Engineer: The starting design is a nanobody against a co-chaperone DjlA N-terminal domain-containing protein from Leeia.

Target: MKHYALNSPEAMARILAMMIITDADVHPHEIELLDELNIYDVIGISRESFTQVFHDYLGDLSDEMDAEGHVQLVSSARLDEMLDCVTDPKKRLLTAAILLDISKSDHDLSEVEIAVFQHILAHWHITLDDIQSAMSEL

Nanobody, numbered sequentially: QVQLVESGGALVQPGGSLRLSCAASGFRLLLRVMRWYRQAPGKEREWVAGMNMFLGETSYEDSVKGRFTISRDDARNTVYLQMNSLKPEDTAVYYCNVKIAGDYWGQGTQVTVSS

Predicted starting complex, target first:
Amino acid sequence: MKHYALNSPEAMARILAMMIITDADVHPHEIELLDELNIYDVIGISRESFTQVFHDYLGDLSDEMDAEGHVQLVSSARLDEMLDCVTDPKKRLLTAAILLDISKSDHDLSEVEIAVFQHILAHWHITLDDIQSAMSEL
Amino acid sequence: QVQLVESGGALVQPGGSLRLSCAASGFRLLLRVMRWYRQAPGKEREWVAGMNMFLGETSYEDSVKGRFTISRDDARNTVYLQMNSLKPEDTAVYYCNVKIAGDYWGQGTQVTVSS
Repeated sequence: MKHYALNSPEAMARILAMMIITDADVHPHEIELLDELNIYDVIGISRESFTQVFHDYLGDLSDEMDAEGHVQLVSSARLDEMLDCVTDPKKRLLTAAILLDISKSDHDLSEVEIAVFQHILAHWHITLDDIQSAMSEL
Repeated sequence: QVQLVESGGALVQPGGSLRLSCAASGFRLLLRVMRWYRQAPGKEREWVAGMNMFLGETSYEDSVKGRFTISRDDARNTVYLQMNSLKPEDTAVYYCNVKIAGDYWGQGTQVTVSS
């Protein structure tokens, strides 16, 4: 796994990239949605750097491929390692809010995507109420 | 429709203070970075300050650091620029900005610092 600084924009971006490819059905519209929402600004990364993070993540998956061409798209060990690179509570909430906003906007969530999202929330000790409260302007 | 409306520009003496307002509508402020720019006569528009609305992190151009403070009022969907210790070189039209798919600007508000 490529190393990113704790709480860096790249550490957050990699989690977003992982979710986009979780069920191996990458929709061009999901990439377009990131552009339309301009999530790059709020996480503090350029579009070019996000694309590089995405590419590097695909490379990391490829390096884990066995001789028969099999790779786990989601591994608890890999996921927990990535999640532990984001330790700041506000950045955890921001990442979770972006993941939820993407999921609500555009597509069928697969059973795998739901399970991964629930795992992220459990690992970070965040509830859906925490995210909704952080998103509320009340 | 995304709209930004600046207000609060005035004529003030050197050393004085002003607070500018940027009232936002048509989008959720929370997942955005809000920015202030300014344009002096005969000069290009320059960035002044920014605020990550979710994280609360602020940043400032060097010449205004310590004198200007960006803040917000979520109930009014408004971002502020508090300007203290004003100098003649701060004279400019001040613009509020947000980037969504592209840049959105307000109409600007004139700040004039002169004796």

How does it sit?

Analyst: Every structure and outcome here is computed, not measured. The nanobody lies against a mostly helical surface. In CDR1, L30 touches target M135, R32 hydrogen-bonds to the backbone of target L37, and V33 and R35 meet target D41, the arginine through a salt bridge. In CDR2, N52 bonds to the backbone of target V42, while F54 and L55 gather around target L94. CDR3's K99 makes a backbone hydrogen bond to target N38.

Engineer: What does V33N+N52F do, changing the contacts with target D41 and V42?

Analyst: This mutant greatly underperforms the start in silico and cannot be placed reliably. Phenylalanine cannot make asparagine's side-chain hydrogen bond, though either replacement could be responsible.

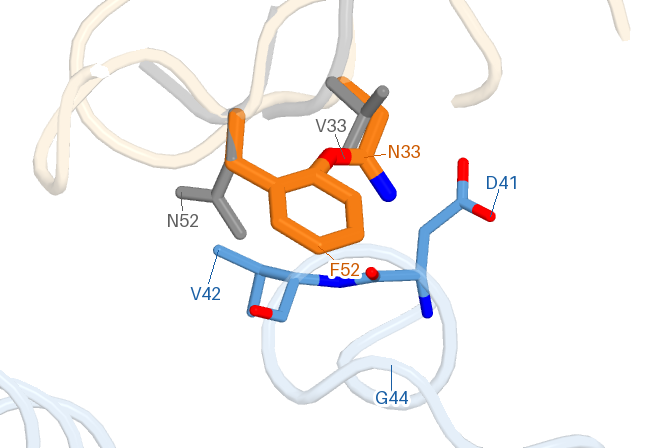
V33N+N52F laid onto the starting pose, with old side chains gray, new ones orange, and target D41, V42 and G44 blue. Throughout, dashed lines are the polar contacts of just the one model drawn; a bond that most other predictions lack is treated as absent in the text.

Engineer: And L29S+L30P? L29 grazes target E137, and L30 rests on target M135.

Analyst: Predicted affinity increases, making this the best design so far and the base for what follows. P30 touches target M135 and E137, while binder L31, F54 and R76 gain contacts and R32 loses its backbone bond. Proline may stiffen the loop favorably, but serine could share the credit.

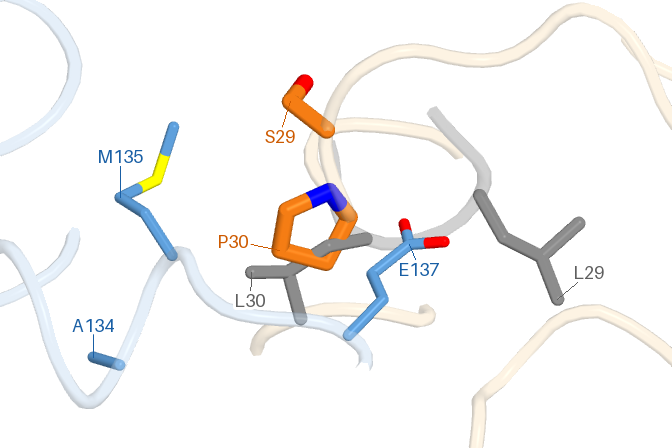
L29S+L30P beside target A134, M135 and E137.

Engineer: F54 now sits among target L93, L94, A97, A134 and M135. What about F54Q?

Analyst: Predicted affinity decreases sharply, and no dependable pose emerges. A polar amide probably substitutes poorly for a flat, nonpolar ring in this hydrophobic patch.

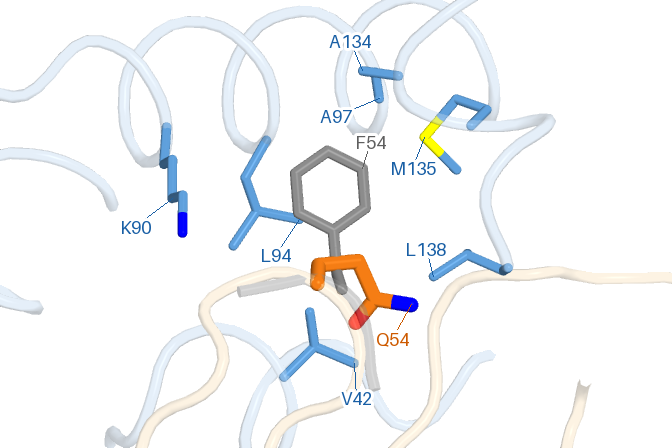
F54Q with target L94, A97, A134 and M135.

Engineer: V33 lies against target D41. How does V33K fare?

Analyst: It is predicted to be harmful. Lysine touches target D41 without forming a salt bridge, so the long side chain may lose freedom for little return.

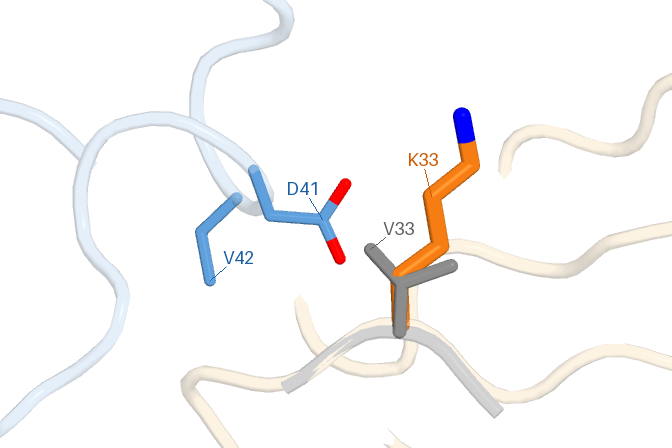
V33K beside target D41 and V42.

Engineer: Take R32G+L55G. R32 now forms a salt bridge with target E137, and L55 contacts target K90, K91 and L94.

Analyst: The pair underperforms badly in silico, leaving the pose uncertain. Glycines remove both side chains and may also loosen the loops.

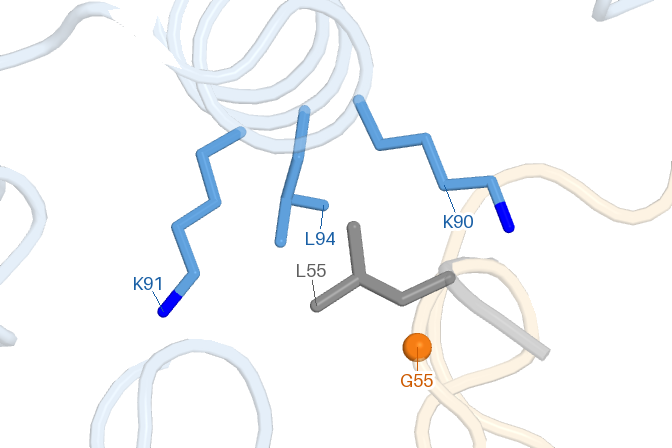
L55G near target K90, K91 and L94.

Engineer: What of P30S+F54W, replacing the proline on target M135 and E137 and the ring in the hydrophobic patch?

Analyst: Predicted affinity decreases. W54 keeps the patch contacts and adds a hydrogen bond to the backbone of target K90, while S30 trades proline's partners for target L138. Lost CDR1 packing or tryptophan's bulk could be the cost.

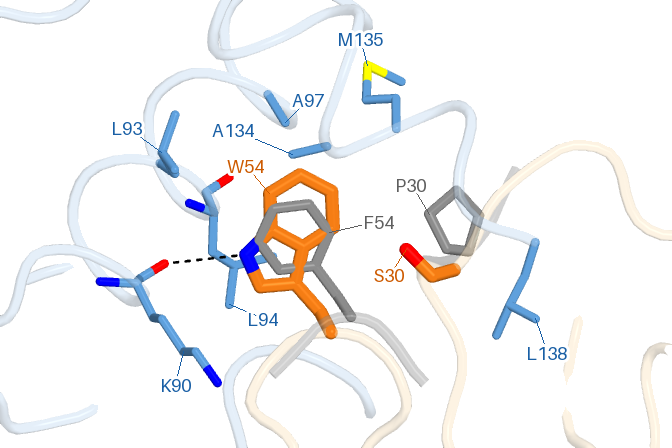
P30S+F54W among target K90, L94, M135 and L138.

Engineer: And V33I+F54H, at the contacts with target D41 and that same patch?

Analyst: Together they are predicted to be very harmful, with no trustworthy placement. Histidine's polarity is a plausible cause, given F54Q, although isoleucine may contribute.

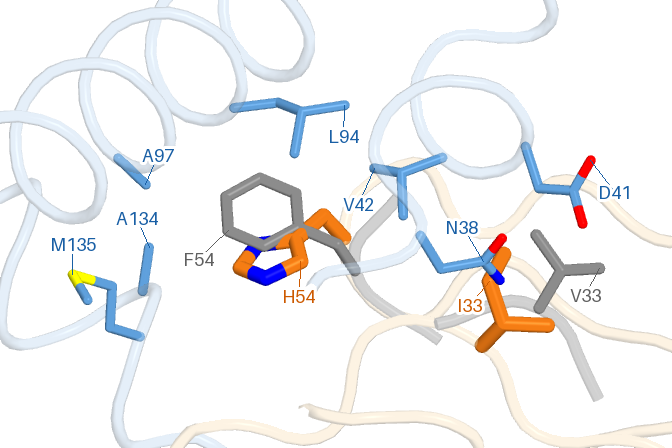
V33I+F54H near target D41, V42, L94 and A97.

Engineer: S29 only brushes target M135 and E137, while V33 meets target D41. What happens with S29E+V33P?

Analyst: There is a large decrease in predicted affinity, and the pose is unresolved. Glutamate might repel target E137, or proline might distort the binder's backbone.

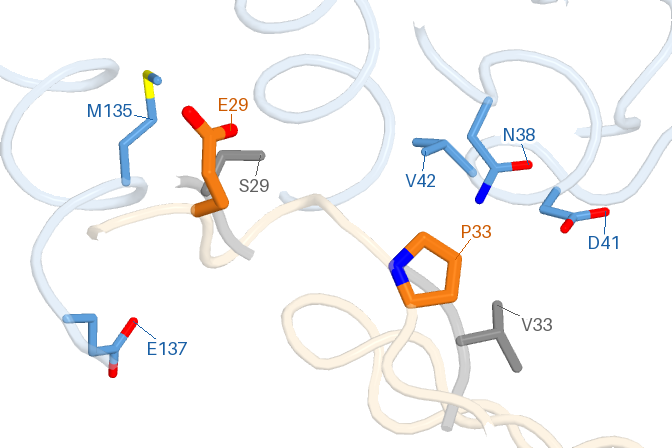
S29E+V33P with target D41, M135 and E137.

Engineer: How about S29F+A101G? It changes that serine and a CDR3 alanine that skims target D35 and E36.

Analyst: It is predicted to be harmless but no real gain, so it is not kept. F29 finds no lasting partner and G101 remains marginal, suggesting that neither position bears much load in this design.

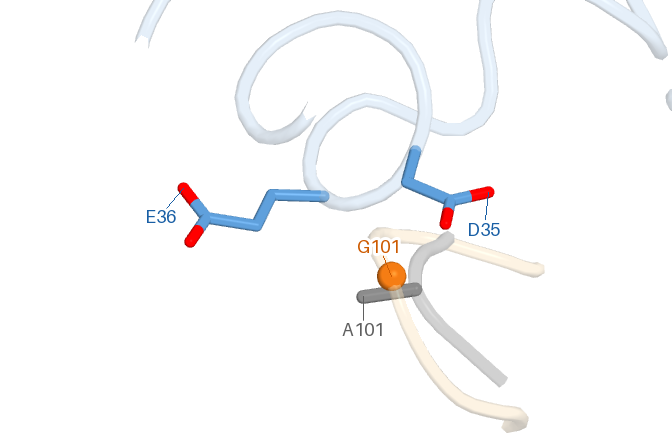
A101G beside target D35 and E36.

Engineer: P30 contacts target M135 and E137, and R32 pairs with that glutamate. What does P30I+R32I do?

Analyst: In silico it underperforms by a wide margin. I30 retains only target M135, and I32 just reaches target V42. Binder R76 also leaves target E137, so losing hold of that glutamate may matter.

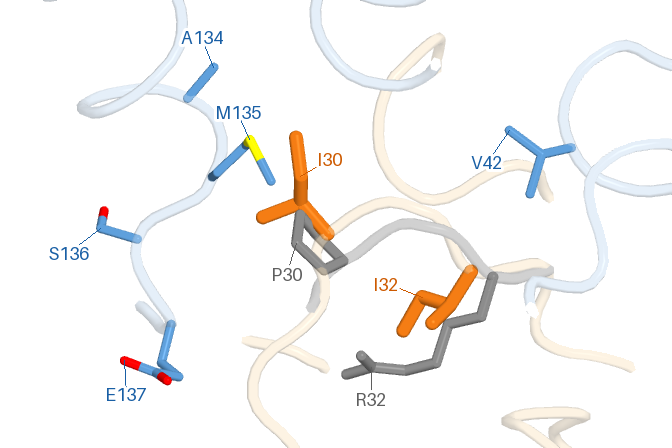
P30I+R32I near target V42, M135 and E137.

Engineer: And R32G alone, at the salt bridge to target E137?

Analyst: Predicted affinity decreases. G32 makes only faint contact with target N38 and V42, suggesting that the charge pair is useful. The drop is smaller than with R32G+L55G, which implies that L55 matters too.

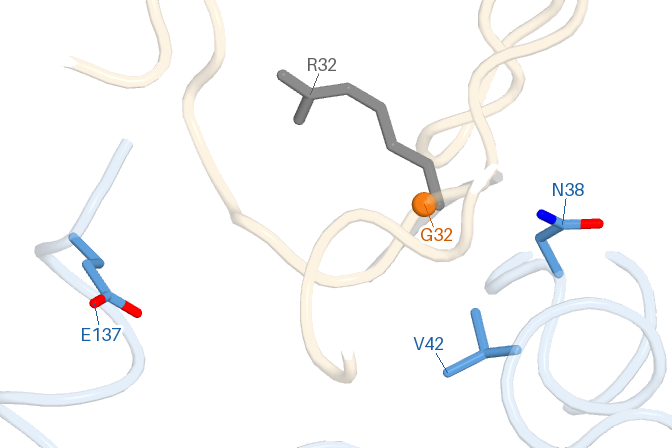
R32G with target N38, V42 and E137.

Engineer: Consider P30I+L31Y. P30 lies on target M135 and E137, and L31 on target V42 and M135.

Analyst: This mutant outperforms the best design so far in silico and takes its place. I30 contacts target M135 and L138. Y31 nestles among target L37, I39, V42, L94, A97 and I98, hydrogen-bonds to target D101 and the backbone of A97, and uses its own backbone to bond with target N38. Binder F54 shifts from target A134 and M135 to L138, and binder S29 bonds to the backbone of target L37. Tyrosine seems suited to a greasy pocket with polar partners for its hydroxyl, though its effect is not separated from isoleucine's.

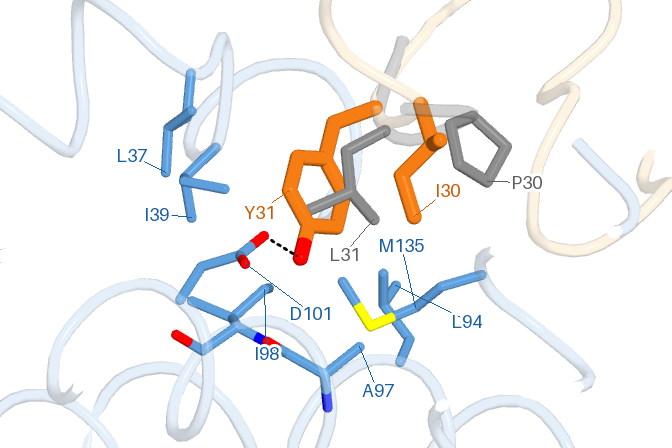
P30I+L31Y among target L37, I39, A97, I98, D101 and M135.

Engineer: What about N52H+I100F? N52 bonds to the backbone of target V42, and I100 lightly touches target N38.

Analyst: Predicted affinity decreases steeply. H52 keeps the bond and F100 stays peripheral, but binder S29 and Y31 lose their hydrogen bonds to target L37 and N38. Either larger side chain may nudge CDR1 out of place.

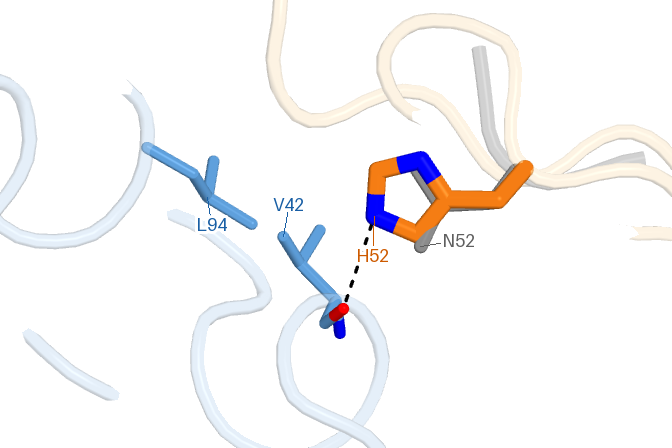
N52H beside target V42 and L94.

Engineer: R28 has no persistent contact with the target. How does R28T do?

Analyst: It is predicted to be helpful and is carried forward. Threonine has no regular partner either, so the contacts do not explain the gain.

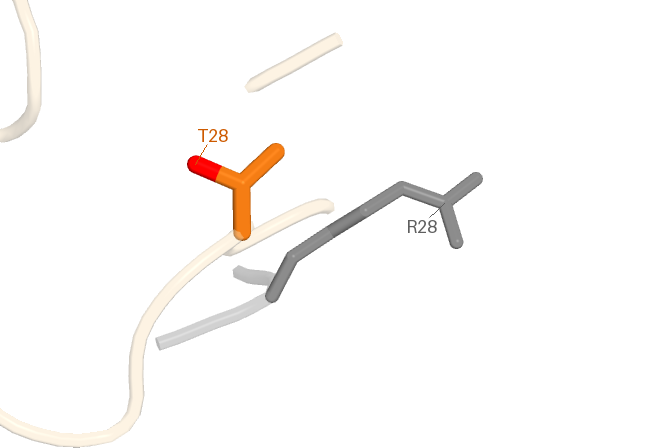
R28T, with no target residue close enough to draw.

Engineer: And N52T, at the bond to the backbone of target V42?

Analyst: That replacement is predicted to be strongly harmful. T52 touches the valine without bonding, binder S29 loses target L37, and binder Y31 loses its packing against target A97. Since the histidine mutant keeps the bond and still falls behind, asparagine's shape may matter alongside its bonding.

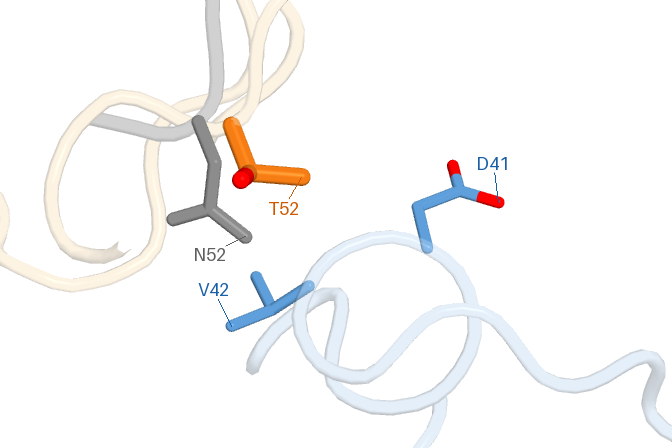
N52T near target D41 and V42.

Engineer: S29 bonds to target L37, and L55 leans on target K90, K91 and L94. What comes of S29V+L55S?

Analyst: It heavily underperforms in silico, with no reliable pose to inspect. Valine lacks serine's hydroxyl, and serine probably cannot cover the nonpolar surface that leucine does; either loss could count.

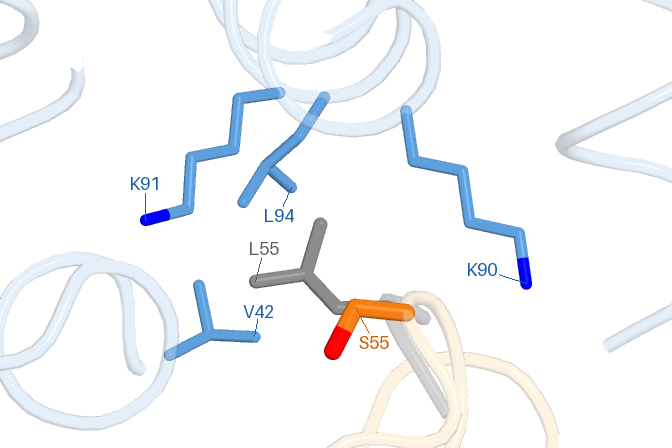
L55S laid onto the earlier design's pose, with target V42, K90, K91 and L94.

Engineer: Which design is best overall?

Analyst: The one carrying R28T+L29S+L30I+L31Y, whose predicted affinity is far above the start's and whose interface is confidently modelled: QVQLVESGGALVQPGGSLRLSCAASGFTSIYRVMRWYRQAPGKEREWVAGMNMFLGETSYEDSVKGRFTISRDDARNTVYLQMNSLKPEDTAVYYCNVKIAGDYWGQGTQVTVSS

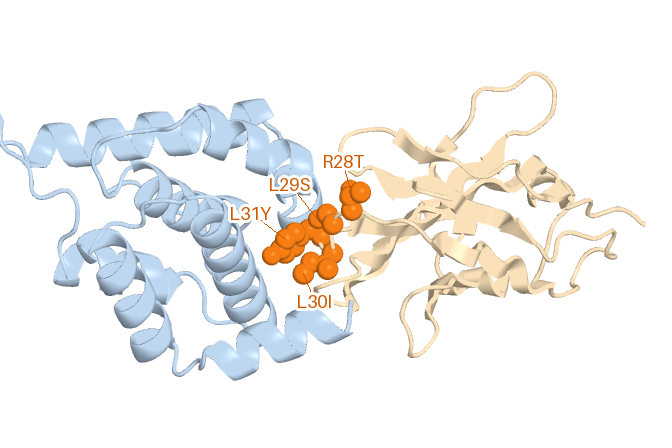
The final complex, with the target pale blue, the binder pale orange, and side chains that differ from the start as orange spheres.

Engineer: So what does this target want from a binder?

Analyst: The predictions favor hydrophobic packing against its helices, secured by well-placed polar contacts. On the binder, that means tyrosine at 31 reaching target D101, with nonpolar I30 beside it, phenylalanine at 54, and leucine at 55 around target L94. They also favor asparagine at 52, compact V33 and positively charged R35 at target D41, and serine at 29 by target L37. Threonine is preferred to arginine at 28, for unclear reasons.

They disfavor glutamine at 54, lysine at 33, threonine at 52, and glycine at 55. Glycine at 32 is also disfavored, at least where arginine pairs with target E137.